# Mutating a nanobody against a Fulvivirga acyl carrier protein

The starting design, a nanobody, was modelled with its three CDR loops and part of its framework against a largely helical face of the target, an acyl carrier protein from Fulvivirga. All structures were computed, and every verdict on binding came from a prediction of the interface, not a measurement. Residues are numbered sequentially along each chain, not by an antibody scheme.

Target: MEVENTRQIIQVLKRLIASEQNLALENIQDHNSFFDLGLDSISAVYLMELAENELNIKLTPLDFWDYPTIAQFAEYIFNQNFKR

Starting design: QVQLVETGGGLVQAGGSLRLSCAASGRIFSILDMAWFRQAPGTEREFVALIDNDGNTAYADSVKGRFVISRDNDKNMAYLQMNSLKSEDTAIYYCGANVQYRDPSTGRLVVKRYWGQGTQVTVSS

Backbone model:
């Protein structure tokens, strides 16, 4: 997947969360915390694996401990893997 | 708030076992998610194992079947039992913790994380 901005990563994360948590995509907001959406540390490790595969990148599991909202985490991913 | 101190590291022969301990200070241990990470020289810090506050666990593929994470909420301890050790398990092992809860008075999500200073594990052939 070619990623040009943080918005594209946000949409990937929302789609994965919606599928894994059985949530309607329109009910998932950028500022939502992963924990508010029903993820815990265990399910977040699994979400990281799904995101790694979708974006073709390497993530350190539990990075979401530092970046607990979708927007914060997406910006972190973009800056680490795609900016420059 | 919460301080984490790792113990139990040392020198061990390949095929041997070690048990790491992580002592947590503070009153909120029972609501912490606890994890172990490791870092070998010249590498990135890598996830090893996680135990959540309900006792559910997850492991890195490289340690599944050899390492067991556990916790004792009465003693404010998390443990990592490391069996069948290999030379590639040589690293500094770090205990980490995370808490998230909804503050009932404000409705705000509180998320905090903590790290220990690490303990060396060296596996010799």
């Amino acid at each position: 997947m070619e990623v040009e901005n943080t918005r594209q990563i946000i949409q990937v994360l929302k789609r994965l969360i919606a599928s894994e948590q059985n949530l309607a995509l329109e009910n998932i907001q950028d500022h939502n915390s992963f924990f508010d959406l029903g993820l815990d540390s265990i399910s977040a490790v699994y979400l990281m694996e799904l995101a790694e595969n979708e974006l073709n990148i390497k993530l350190t599991p539990l990075d979401f401990w530092d970046y607990p909202t979708i927007a914060q985490f997406a910006e972190y991913i973009f800056n680490q893997n795609f900016k420059r | 708030q919460v301080q984490l101190v790792e113990t139990g590291g040392g020198l061990v022969q390949a095929g041997g076992s070690l048990r790491l301990s992580c002592a947590a200070s503070g009153r909120i241990f029972s609501i912490l998610d606890m994890a172990w990470f490791r870092q070998a020289p010249g590498t990135e810090r890598e996830f090893v194992a996680l135990i959540d506050n309900d006792g559910n666990t997850a492991y890195a593929d490289s340690v599944k079947g050899r390492f067991v994470i556990s916790r004792d909420n009465d003693k404010n301890m998390a443990y990592l039992q490391m069996n069948s050790l290999k030379s590639e398990d040589t690293a500094i092992y770090y205990c980490g913790a995370n808490v998230q809860y909804r503050d009932p008075s404000t409705g705000r999500l509180v998320v905090k994380r903590y790290w220990g200073q690490g303990t060396q594990v060296t596996v010799s052939s």

The binder's Ala35, Asn98, Arg113 and Trp115 met target Trp65, while its Leu50 lay against target Ser41, Ile42 and Leu62. Binder Asp33 hydrogen-bonded to target Ser41, and binder Arg102 and Arg113 formed salt bridges with target Asp36 and Asp66, respectively.

## 1. L50Q+D52N

The L50Q+D52N form was predicted to grip the target far less tightly than the starting design. It had no reliable placement, so any benefit of removing binder Asp52's charge near target Asp40 could not be separated from the loss of Leu50's nonpolar contacts.

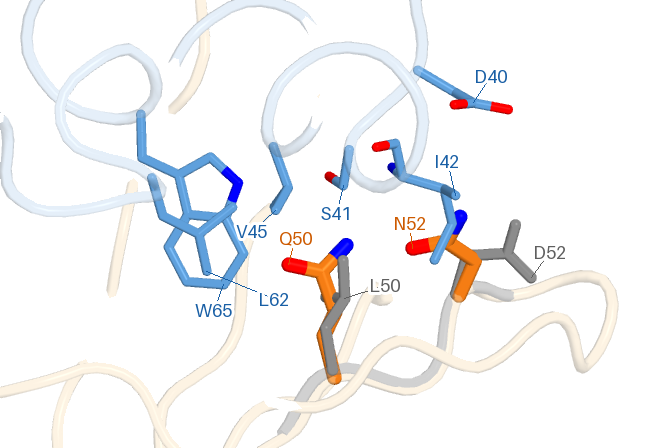
L50Q+D52N laid onto the earlier pose near target Asp40, Ser41 and Ile42, with old side chains gray, new ones orange and target residues blue. Each close-up shows one of several predicted models, with close polar atoms joined by dashes; the text goes by what most predictions agree on, which may be fewer bonds.

## 2. D33T+T57S+R113F

The D33T+T57S+R113F mutant's predicted engagement faded sharply, and its position was uncertain. It replaced both Asp33, which had hydrogen-bonded to target Ser41, and Arg113, the partner of target Asp66. Binder Thr57 had only grazed target Ile42.

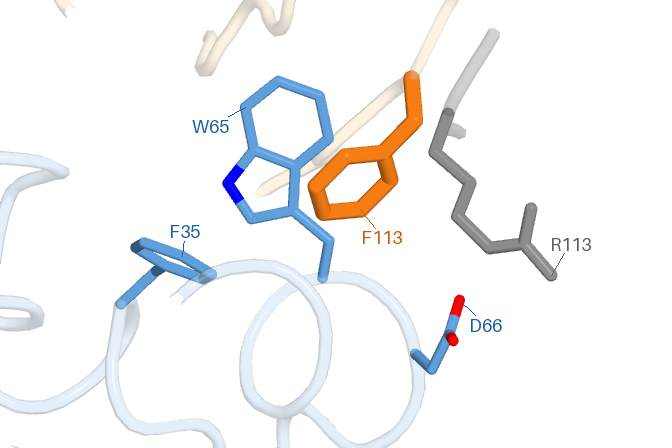
R113F beside target Phe35, Trp65 and Asp66.

## 3. D33Y+R102K

D33Y+R102K was predicted to be highly detrimental to binding, and no dependable complex emerged. Lysine kept the charge that had paired with target Asp36, so crowding of target Ser41 by the bulky tyrosine was a plausible but unisolated cause.

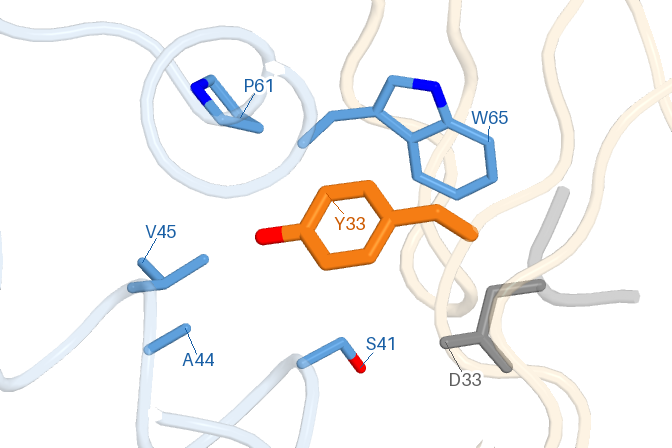
D33Y near target Ser41, Val45 and Trp65.

## 4. R113F

Predicted binding by the R113F mutant trailed that of the running best, still the starting design. Its placement was unresolved. Phenylalanine could in principle lie against target Trp65, but it could not replace arginine's salt bridge to target Asp66, suggesting that the charge mattered.

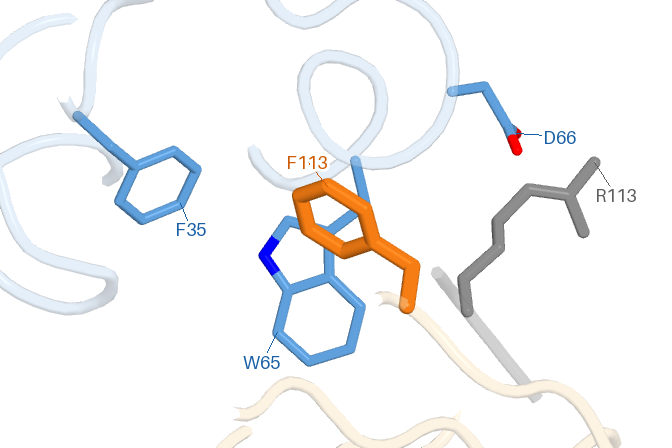
R113F with target Phe35, Trp65 and Asp66.

## 5. L50F

The L50F form was expected to hold the target much less tightly, and could not be positioned with confidence. The space beside target Ser41, Ile42 and Leu62 may have been too confined for a rigid ring.

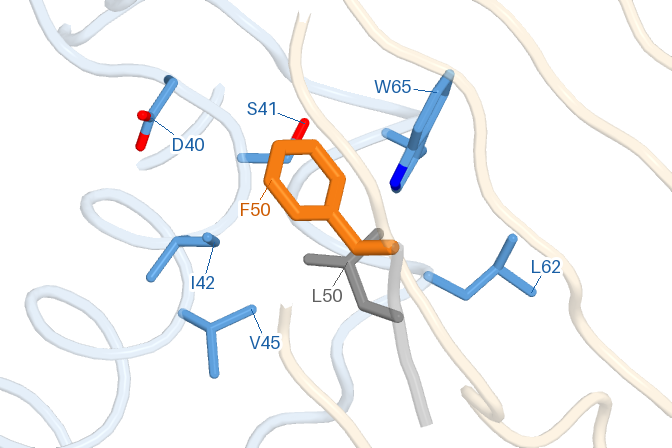
L50F among target Ser41, Ile42, Leu62 and Trp65.

## 6. T57M+N98F

The T57M+N98F mutant's modelled engagement intensified, and it became the running best. Binder Phe98 touched target Leu62 as well as Trp65, plausibly burying more nonpolar surface, while Met57 only skimmed target Ile42. The pose shifted, bringing binder Leu50 to target Trp65 and Ala58 to target Val45. Neither mutation could be credited alone.

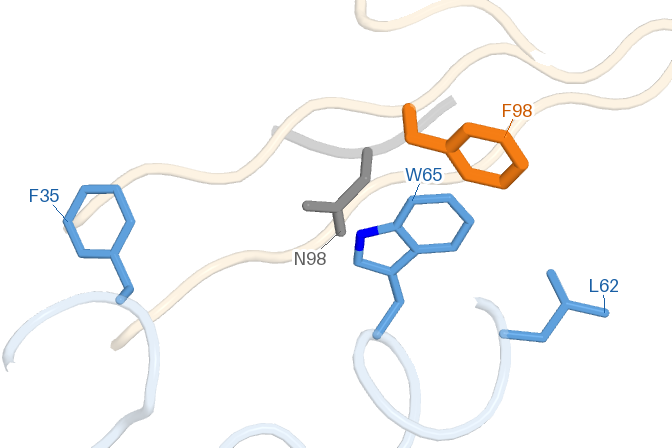
N98F beside target Phe35, Leu62 and Trp65.

## 7. A58L+Q100K

A58L+Q100K was computed to be strongly detrimental to binding, leaving no trustworthy pose. It enlarged binder Ala58 beside target Val45 and added a charge where binder Gln100 had met the nonpolar target Phe35. Either could have disturbed the fit.

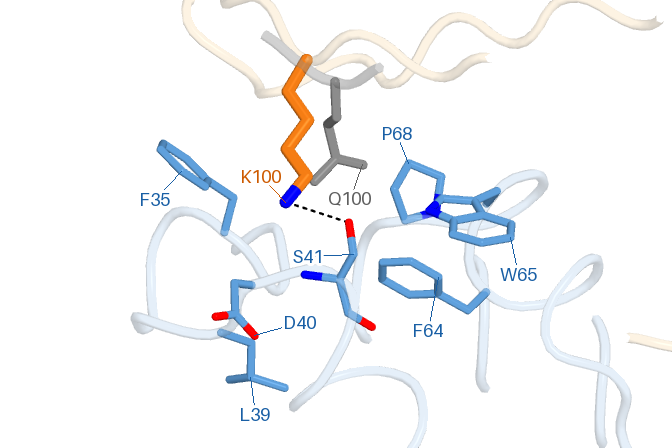
Q100K near target Phe35, Phe64 and Trp65.

## 8. D52N+R113K

Predicted binding by the D52N+R113K mutant surpassed that of the running best, and both mutations were carried forward. Binder Asn52 still touched target Ile42 but no longer set a negative charge near target Asp40, probably easing repulsion. Binder Lys113 preserved the salt bridge to target Asp66 and added contact with Trp65, so either mutation may have helped.

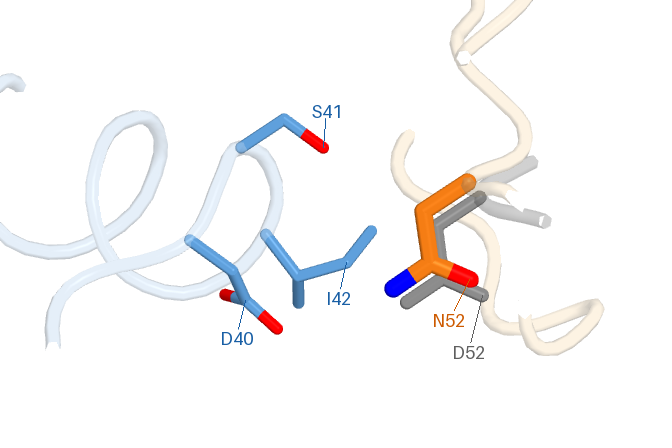
D52N beside target Asp40, Ser41 and Ile42.

## 9. L50Q+K113R

The L50Q+K113R form was predicted to grip far less tightly, with no settled placement. Arginine kept the charge facing target Asp66, so suspicion fell on replacing binder Leu50, which had lain against target Ser41, Ile42 and Trp65.

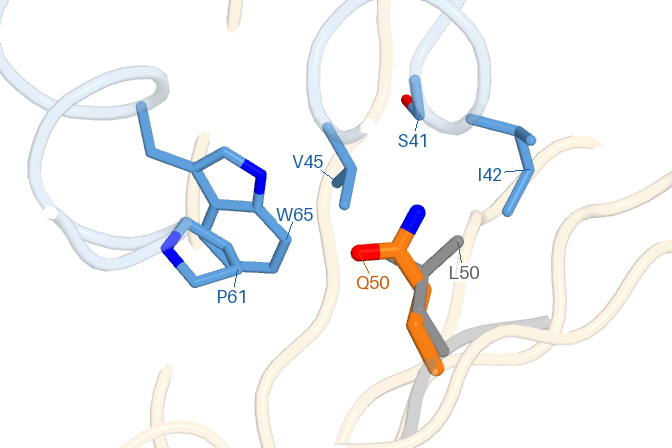
L50Q near target Ser41, Ile42 and Trp65.

## 10. L50Q

The L50Q mutant's expected engagement faded steeply, again without a credible pose. This mutation alone was therefore enough to upset the running best. In this background, a polar amide apparently could not substitute for leucine against target Ile42 and Trp65.

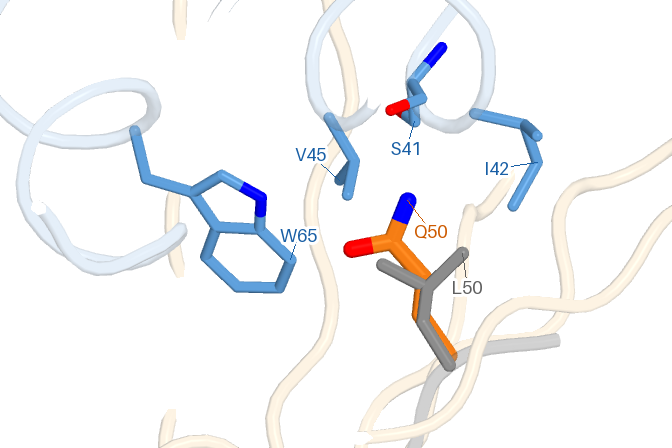
L50Q with target Ser41, Ile42, Val45 and Trp65.

## 11. A58L+F98S

A58L+F98S was predicted to be detrimental to binding. In a shifted pose, binder Leu58 still met target Val45, and Ser98 hydrogen-bonded to target Trp65 but lacked phenylalanine's contact with target Leu62. Binder Asn56 also left target Ile42. The new hydrogen bond and contacts gained elsewhere apparently did not compensate.

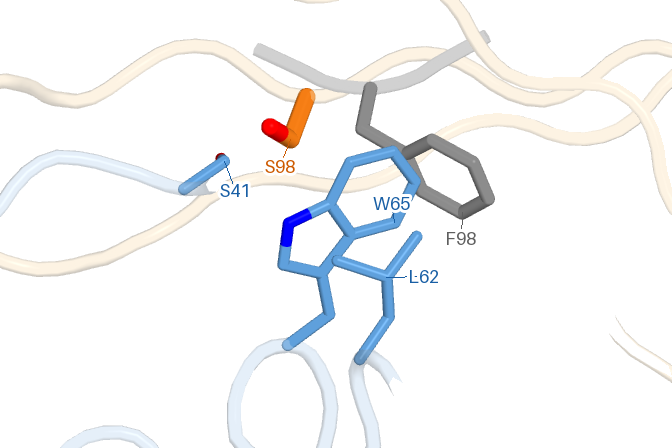
F98S near target Ser41, Leu62 and Trp65.

## 12. N52P+F98P+L109I

Modelled binding by the N52P+F98P+L109I mutant fell far behind that of the running best, and its placement was uncertain. The prolines replaced residues touching target Ile42, Leu62 and Trp65 and may have distorted two CDRs. Binder Leu109 had rested against target Phe35 and Pro68, and the effect of isoleucine there was unknown.

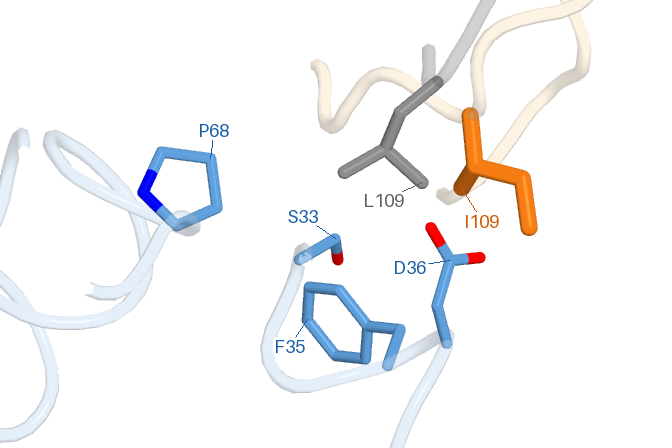
L109I near target Phe35, Asp36 and Pro68.

## 13. L32I+F98N+K113R

The L32I+F98N+K113R form was predicted to grip more tightly and became the running best, with two starting residues restored. Binder Ile32 reached target Phe35 and Asp40, where leucine had made no stable contact. Binder Asn98 met target Phe35 and Trp65, and Arg113 added a hydrogen bond to the Trp65 backbone while keeping the Asp66 salt bridge.

As the pose shifted, binder Asp33 hydrogen-bonded to the target Ser41 backbone, and binder Leu50 moved off target Trp65. No single mutation could be assigned the gain.

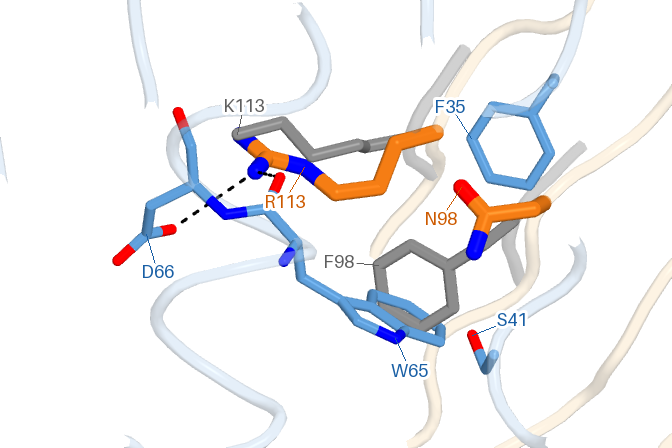
K113R and F98N near target Phe35, Trp65 and Asp66, with the old binder laid onto the new pose.

## 14. N52H+M57L+R113E

The N52H+M57L+R113E mutant's computed engagement faded greatly, and it adopted a different pose. Binder His52 lay against target Tyr46, without asparagine's hydrogen bond to target Asp40, and Leu57 merely brushed target Glu49. Binder Glu113 sat by target Ile42 and the like-charged Asp40. Reversing the charge that had paired with target Asp66 plausibly contributed to the displacement.

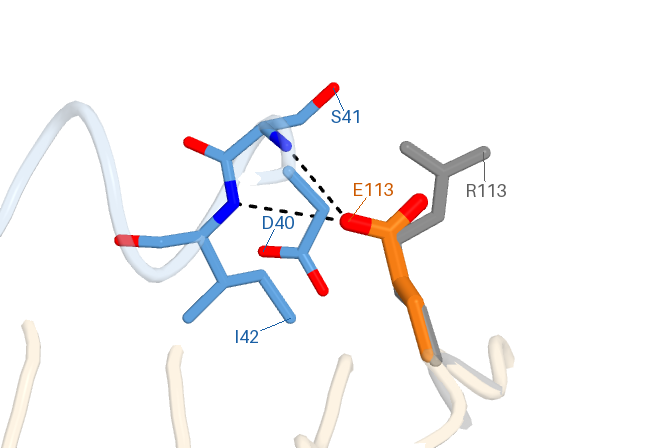
R113E near target Asp40, Ser41 and Ile42, with the old binder laid onto the new pose.

## 15. G96V

G96V was predicted to be severely detrimental to binding and yielded no reliable complex. Binder Gly96 had been only marginally in contact with target Trp65. A branched side chain may have taken space that the ring needed or strained the base of CDR3.

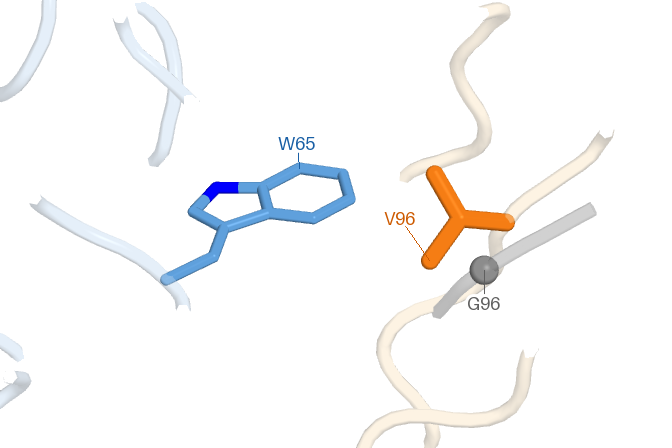
G96V beside target Trp65.

## 16. L50Q

Predicted binding by the L50Q mutant surpassed that of the running best, and the mutation was kept. Binder Gln50 retained leucine's contacts with target Ser41 and Ile42 and added hydrogen bonds to the Ser41 backbone and Trp65. The pose inherited from mutant 13 may have given the amide partners it could not use before. All earlier Gln50 mutants carried Leu32 instead of Ile32, but that dependence was not tested alone.

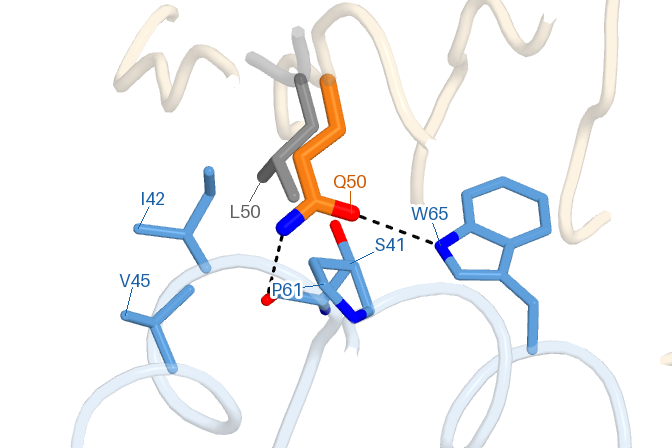
L50Q among target Ser41, Ile42, Pro61 and Trp65.

## The final design and what the target favors

Mutant 16 was the best overall, with a confidently modelled interface and far better predicted binding than the starting design. It differed from the start by L32I+L50Q+D52N+T57M.

Final design: QVQLVETGGGLVQAGGSLRLSCAASGRIFSIIDMAWFRQAPGTEREFVAQINNDGNMAYADSVKGRFVISRDNDKNMAYLQMNSLKSEDTAIYYCGANVQYRDPSTGRLVVKRYWGQGTQVTVSS

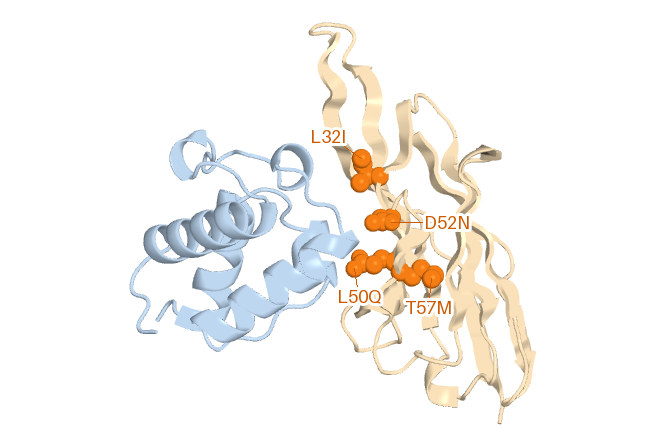
The final complex, with the target pale blue, the binder pale orange and side chains that differ from the start as orange spheres.

The predictions favored a binder that enclosed target Trp65 with Ala35, Phe37, Asn98 and Trp115, kept glycine at 96, and offered a positive side chain at 113 to target Asp66. Nonpolar Ile32 and Val111 covered target Phe35, while framework aromatics covered target Pro61 and Leu62. Around target Asp40, Ser41 and Ile42, the favored binder residues were hydrogen-bonding ones: Asp33, despite its charge near Asp40, a neutral Asn52, and Gln50, which helped only in the last background.

The predictions argued against phenylalanine at binder position 50, valine at 96 and loss of the positive charge at 113. Replacing Asp33 or introducing CDR prolines also fared poorly, though only in combinations. Above all, they favored polar side chains within the interface where the pose supplied hydrogen-bond partners.